# Nanobody design against a Sedimentisphaera cyanobacteriorum protein

The target was a putative transcriptional regulator from Sedimentisphaera cyanobacteriorum.

Target sequence: MRVKVNRYKVKKIMADKQIHTFTDLAYMLGISKNQLSNILSNKFNPVKSNIQELADFLEVSPSELIEQADEEE

Starting nanobody, numbered sequentially along the chain: QVQLVESGGGLVQAGDSLRLSCAASGLTVSDSVVGWFRQAPGREREFVASIQRDGSAIYGTDSVKGRFAISRDNAKNTMYLQMNSLKPEDTAVYYCAANSRDSSGRLRLYWGQGTQVTVSS

Co-folded model of the target and the binder:
Amino acid sequence: MRVKVNRYKVKKIMADKQIHTFTDLAYMLGISKNQLSNILSNKFNPVKSNIQELADFLEVSPSELIEQADEEE
Amino acid sequence: QVQLVESGGGLVQAGDSLRLSCAASGLTVSDSVVGWFRQAPGREREFVASIQRDGSAIYGTDSVKGRFAISRDNAKNTMYLQMNSLKPEDTAVYYCAANSRDSSGRLRLYWGQGTQVTVSS
């Protein structure tokens, strides 16, 4: 089963932590905006350790940031 | 036990300068991403500036970049925000923030209690 990051779930959860833009999230994670975009992108499956670090920062489990992705042909 | 303690806020006139300090304990500023946010009444907390782990500074808007300077003193484990040419629209509670690893190795976001800056016209 493929999974992907749900940007809307991330946006909602980061607002609870007083971070209201993805740009600000990148700045406080200590990564570039491009690096964050890659983590949030539907273009690859997130590596477990990358999503875990985002989840740790936001103080949620990784399951709260992801959704099931459809198989594409 | 991570603690971030802001100080240096106050009431000033437009055009004045202030220097905010954020003293950290329980984490090492040189190993952290540290920064300042501010929140005016009825508004969302907004990014002002940060220092990345490599020491480079990031500023939220061009207006802030020309007037504010973020710095750190690793020996004192303290971060600073020098605010020049203050304007009434800079009035807000200023919060120190840090992203650092806890004892289990997990990244955590820590906040200070805030310090009030009021700029009268």
């Amino acid at each position: 089963m493929r999974v992907k990051v749900n940007r809307y779930k991330v946006k909602k959860i980061m607002a609870d932590k007083q971070i209201h833009t993805f740009t600000d999230l990148a700045y406080m994670l200590g990564i570039s905006k491009n690096q964050l975009s890659n983590i949030l992108s539907n273009k690859f499956n997130p590596v477990k350790s990358n999503i875990q670090e985002l989840a740790d920062f936001l103080e949620v489990s990784p399951s709260e940031l992801i959704e099931q992705a459809d198989e594409e042909e | 036990q991570v603690q971030l303690v802001e100080s240096g806020g106050g009431l000033v006139q437009a055009g004045d300068s202030l220097r905010l300090s954020c003293a950290a304990s329980g984490l090492t500023v040189s190993d952290s991403v540290v920064g300042w946010f501010r929140q005016a009444p009825g508004r969302e907390r907004e990014f002002v500036a940060s220092i990345q782990r490599d020491g480079s500074a990031i500023y939220g808007t061009d207006s802030v970049k020309g007037r504010f300077a973020i710095s750190r003193d690793n020996a004192k484990n303290t971060m600073y925000l020098q605010m020049n040419s203050l304007k009434p629209e800079d009035t807000a509670v200023y919060y120190c923030a840090a992203n650092s690893r806890d004892s289990s190795g997990r990244l955590r976001l820590y906040w200070g209690q805030g310090t009030q800056v009021t700029v009268s016209s």

All structures and binding outcomes here are model predictions, and experiments might show something different.

## CDR3 and CDR1 around target Met28

Trial 1 made the replacement Asn99→Gly in the binder's CDR3. The asparagine had hydrogen-bonded to the backbone of target Met28 and rested against target Phe57. The variant's predicted affinity came out far behind that of the starting sequence, which remained the working design. No reliable binding arrangement emerged, so new contacts could not be read. Glycine has no side chain to offer these residues, and it may also have loosened the base of the loop.

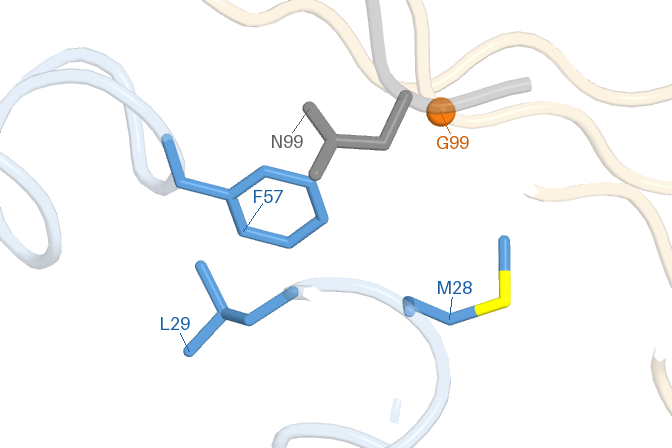
Asn99→Gly near target Met28, Leu29 and Phe57, with the old side chain in gray, the replacement in orange and target residues in blue. Each close-up shows one of several predicted models, with close polar atoms joined by dashes; the text follows the consensus of the predictions, so the two can differ.

Trial 2 tested Val33→Met in CDR1, where the valine lay against target Met28. With this replacement, the modelled complex appeared far less stable than the working design, and the valine stayed. The variant could not be placed on the target with confidence. Both side chains are hydrophobic, so shape was the likelier problem: a long, flexible methionine may have crowded a spot that suited a short, branched residue.

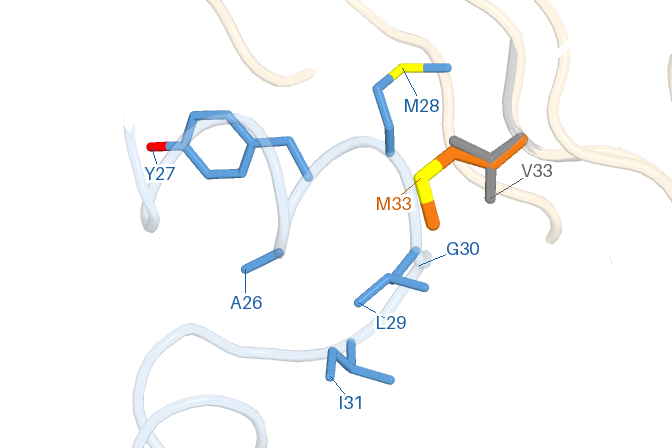
Val33→Met, laid onto the earlier design's pose, with the target stretch from Ala26 to Ile31.

Trial 3 introduced Asn99→Val, again replacing the asparagine that met the target's Met28 backbone and Phe57. The variant was predicted to bind better at the interface and became the working design. The valine nestled against both target residues, and elsewhere binder Arg108 gained a salt bridge to target Glu59. A compact nonpolar side chain probably suited the space between a methionine and an aromatic ring well enough to outweigh the lost hydrogen bond. The new salt bridge may have contributed too.

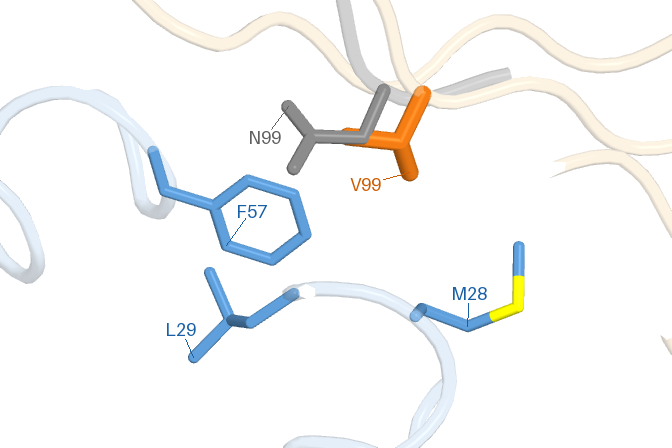
Asn99→Val with target Met28, Leu29 and Phe57.

## CDR3 facing target Ile19 and Phe57

Trial 4 made Leu109→Val in CDR3, where the leucine touched target Ile19 and Phe57. Set against the working design, the variant came out far behind in predicted affinity and was dropped. Its position on the target was uncertain. Valine is shorter than leucine and branches closer to the backbone, so it may have been unable to reach both hydrophobic partners at once.

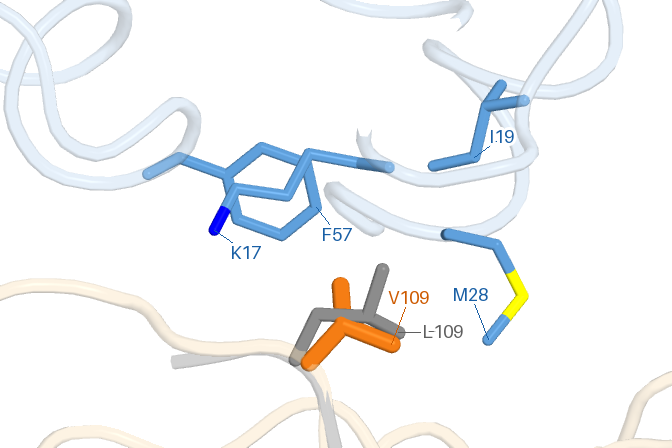
Leu109→Val, laid onto the earlier design's pose, with target Lys17, Ile19, Met28 and Phe57.

Trial 5 combined Ser50→Asn/Leu109→Lys. The serine, in CDR2, only grazed target Met28, while the leucine lay against target Ile19 and Phe57. Carrying both replacements, the complex was predicted to be far less stable than the working design, and neither was kept. There was no dependable structure to inspect. Burying a charged lysine among nonpolar residues would plausibly be costly, but the larger residue at binder position 50 could also have been responsible.

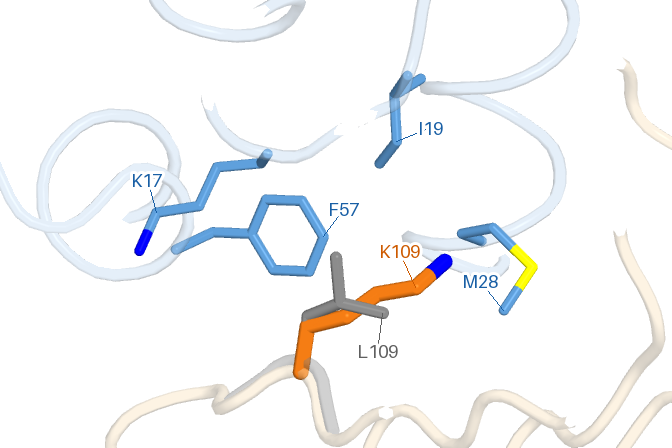
Leu109→Lys, laid onto the earlier design's pose, with target Lys17, Ile19, Met28 and Phe57.

Trial 6 paired Arg106→Asn/Leu109→Ile, both in CDR3. In the working design the arginine leaned on target Asp56, and the leucine on target Ile19 and Phe57. This variant was predicted to bind far worse and was set aside. It yielded no trustworthy contacts. Isoleucine matches leucine in size but branches near the backbone as valine does, which hinted that shape mattered at position 109. Removing a positive charge beside an acidic target residue was another possible cause.

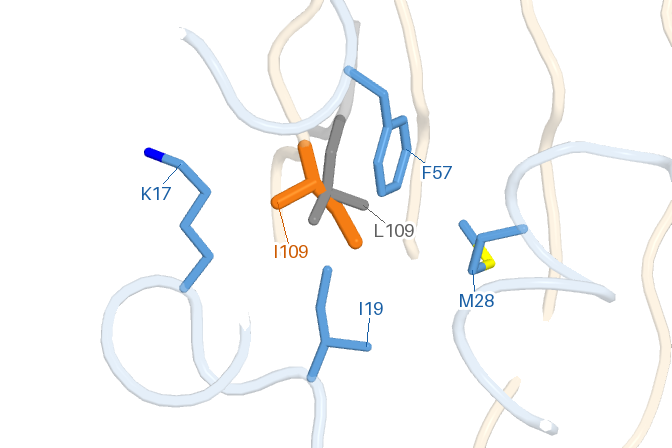
Leu109→Ile with target Lys17, Ile19, Met28 and Phe57.

Trial 7 changed two CDR3 leucines with Leu107→Thr/Leu109→Arg. The first had touched target Glu53, and the second target Ile19 and Phe57. The variant's computed affinity fell far behind that of the working design, so both leucines stayed. How it would sit on the target was unresolved. Swapping in one polar and one charged residue probably removed much of the loop's hydrophobic face, though the two effects could not be separated.

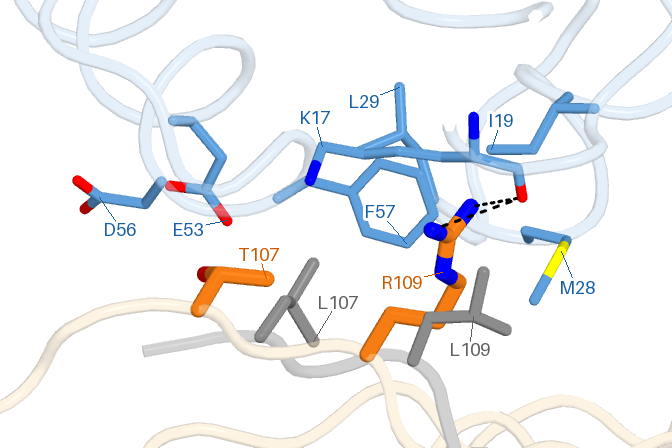
Leu107→Thr/Leu109→Arg with target residues including Ile19, Met28, Glu53 and Phe57.

## CDR2 beside target Tyr27 and Met28

Trial 8 tested Ser50→Lys, at the serine that brushed target Met28. With lysine there, the modelled complex appeared far less stable than the working design, and the replacement was discarded. No convincing arrangement of the two proteins was found. A light contact need not mean spare room, and a long, charged side chain may have had nowhere to go beside the methionine.

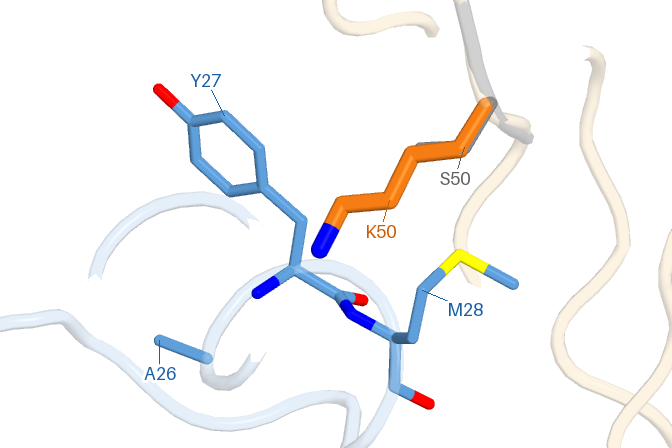
Ser50→Lys, laid onto the earlier design's pose, with target Ala26, Tyr27 and Met28.

Trial 9 made Gln52→His/Leu107→Val. The CDR2 glutamine had hydrogen-bonded to the backbone of target Tyr27, and the CDR3 leucine had rested on target Glu53. Predicted binding at the interface was far worse, leaving the working design unchanged. The new contacts were too uncertain to interpret. Histidine can form hydrogen bonds, but its ring may not have reproduced glutamine's reach and angle. The shorter residue at position 107 could equally have cost contact.

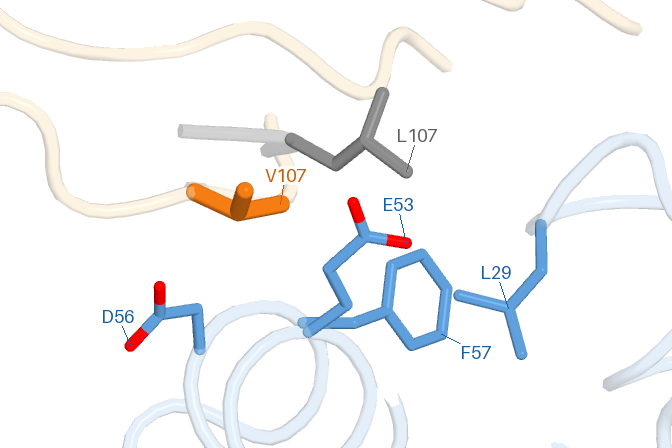
Leu107→Val with target Leu29, Glu53, Asp56 and Phe57.

Trial 10 introduced Gln52→Phe/Arg101→Gly. The glutamine had bonded to the target's Tyr27 backbone, and the CDR3 arginine had formed a salt bridge with target Glu53. In predicted affinity the variant came out far behind the working design, and it was not carried forward. It had no well-defined placement. Phenylalanine's side chain cannot supply that hydrogen bond and glycine cannot form a salt bridge, so either loss, or both, might have explained the result.

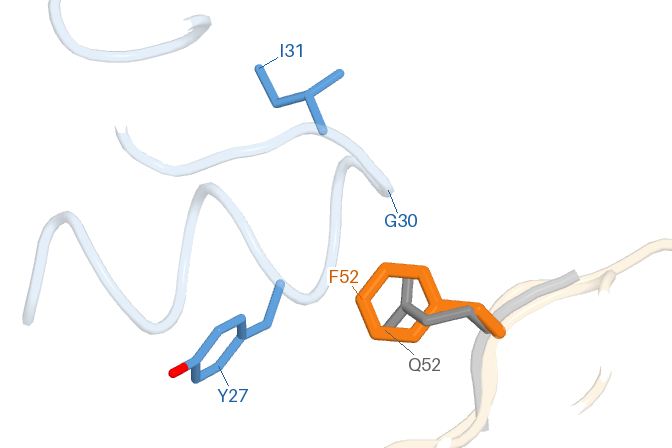
Gln52→Phe, laid onto the earlier design's pose, with target Tyr27, Gly30 and Ile31.

Trial 11 made Ser50→Tyr, again at the serine in glancing contact with target Met28. Carrying the tyrosine, the complex was computed to be far less stable than the working design, and the serine was retained. The bound structure was left in doubt. Lysine and tyrosine differ in chemistry but are both much larger than serine, which suggested that space was the constraint here.

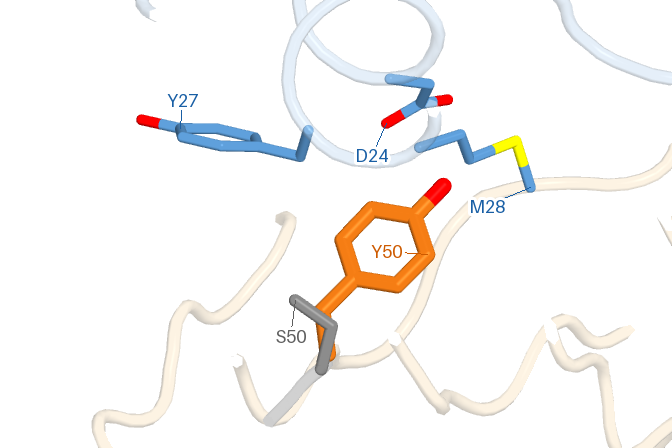
Ser50→Tyr with target Asp24, Tyr27 and Met28.

## CDR3 and CDR2 across the target helices

Trial 12 tested Val99→Leu, where the valine sat against target Met28 and Phe57. The variant was expected to bind far worse, so the working design kept valine. No reliable contacts could be assigned to the leucine. Since it is also nonpolar, its extra length probably overfilled the space. Together with trials 1 and 3, this pointed to a site that wanted a side chain, but a small one.

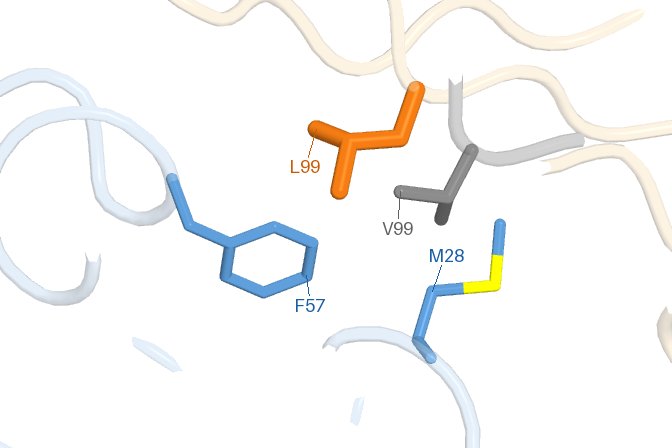
Val99→Leu with target Met28 and Phe57.

Trial 13 made Arg106→Leu, at the arginine lying against target Asp56. The variant's predicted affinity came out about even with that of the working design, which stayed as it was. The leucine touched the same aspartate. The arginine had formed a salt bridge there in the starting design but no longer did in the working design, which may explain why its charge seemed dispensable. In hindsight, Leu109→Ile became the likelier cause in trial 6, although asparagine at position 106 had not been tested alone.

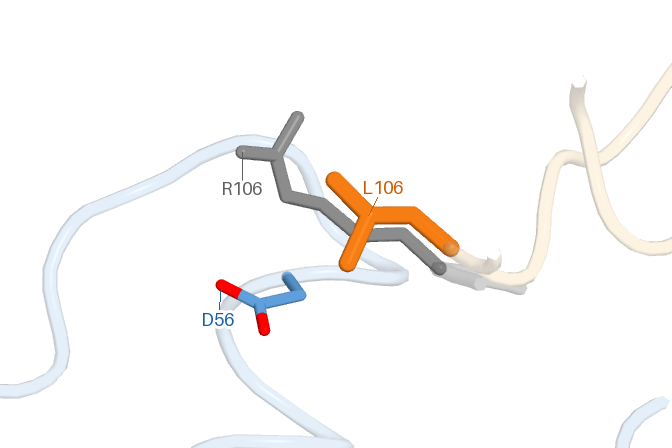
Arg106→Leu with target Asp56.

Trial 14 combined Ile58→Trp/Ala97→Val. The CDR2 isoleucine lay against target Tyr27, and the alanine, at the start of CDR3, made only faint contact with target Met28. With both replacements, the modelled complex appeared far less stable than the working design, and neither was adopted. The binder could not be positioned with any certainty. Both changes added bulk beside neighbouring target residues, so crowding at either site was a plausible cause.

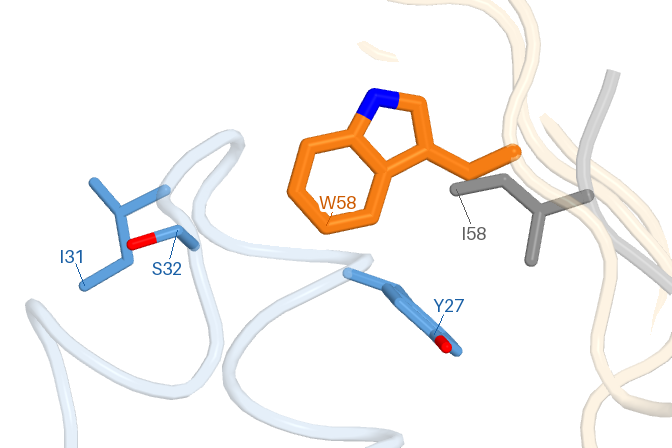
Ile58→Trp with target Tyr27, Ile31 and Ser32.

Trial 15 introduced Leu107→Tyr, at the leucine resting on target Glu53. The variant was predicted to bind worse than the working design, and the leucine stayed. The tyrosine only skimmed target Asp56 and Phe57, and binder Arg101 lost its salt bridge to target Glu53. The larger, rigid ring probably could not settle where the leucine had, and it may have disturbed the neighbouring charge pair as a result.

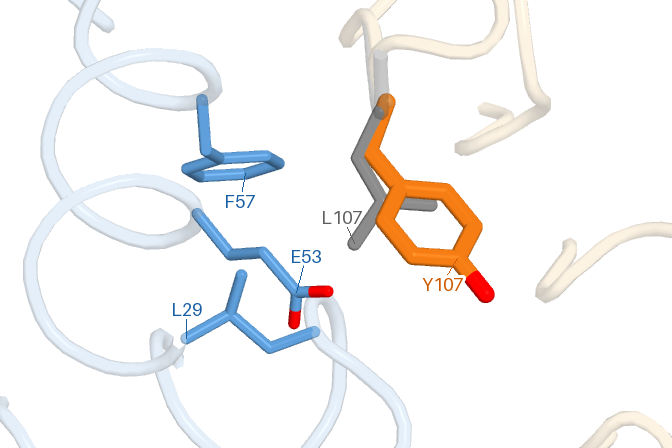
Leu107→Tyr with target Leu29, Glu53 and Phe57.

Trial 16 made Ala57→Arg/Val99→Ala. Binder Ala57, in CDR2, had no consistent contact with the target, while the valine touched target Met28 and Phe57. The variant's predicted affinity came out ahead, and it became the working design. Binder Arg57 likewise found no lasting partner, Ala99 kept both of the valine's contacts, and binder Leu107 gained a contact with target Leu29. Alanine's small methyl group may have let CDR3 settle closer to the target. Neither replacement was tested alone, however, and an indirect or electrostatic contribution from the arginine remained possible.

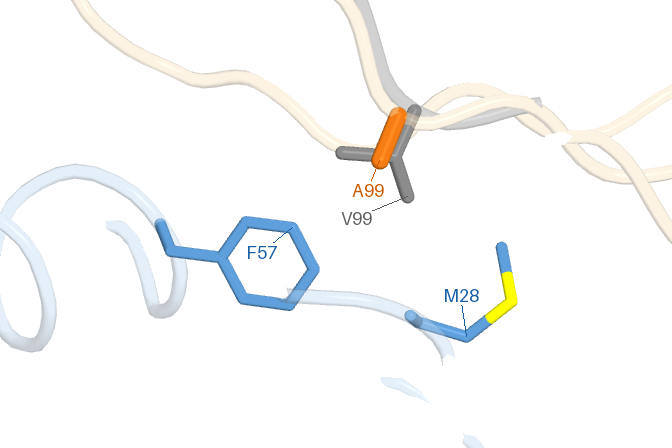
Val99→Ala with target Met28 and Phe57.

## The whole interface

The best design overall came from trial 16 and differed from the start by Ala57→Arg/Asn99→Ala. It was predicted to bind far better than the starting nanobody, with moderate confidence in the modelled interface.

Final sequence: QVQLVESGGGLVQAGDSLRLSCAASGLTVSDSVVGWFRQAPGREREFVASIQRDGSRIYGTDSVKGRFAISRDNAKNTMYLQMNSLKPEDTAVYYCAAASRDSSGRLRLYWGQGTQVTVSS

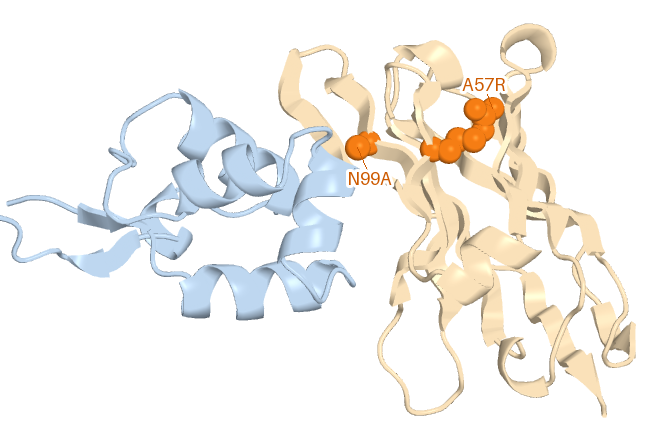
The final complex, with the target in pale blue, the binder in pale orange and the side chains of Ala57→Arg/Asn99→Ala as orange spheres.

The predictions favored a close, nonpolar fit over target Ile19, Met28, Leu29 and Phe57. Binder position 99 did best with a small hydrophobic side chain, either valine or, alongside Arg57, alanine. Binder Val33 was preferred to methionine, and leucine was preferred at positions 107 and 109. Every variant altering Leu109 fared far worse, though only valine was tested there alone.

Polar contacts surrounded this patch in the best design. Binder Gln52 hydrogen-bonded to the backbone of target Tyr27, while binder Arg101 and Arg108 paired with target Glu53 and Glu59, respectively. This suggested keeping a hydrogen-bonding side chain at 52 and positive charges at 101 and 108, although no trial isolated them. Binder Ile58 gave target Tyr27 a nonpolar partner, and position 106 accepted either arginine or leucine. The binder's framework, which was never varied, also took part: Phe37 met target Met28, Phe47 met target Asp24 and Tyr27, and Glu44, Arg45 and Trp111 between them covered target Lys17, Gln18 and His20.

The predictions argued against glycine or leucine at binder position 99, large residues at 50, tyrosine at 107 and a shorter side chain at 109. Less certainly, because the replacements came in pairs, they also disfavored charge at 109 and added bulk at 58 or 97. Around target Met28, they consistently favored compact side chains over larger ones.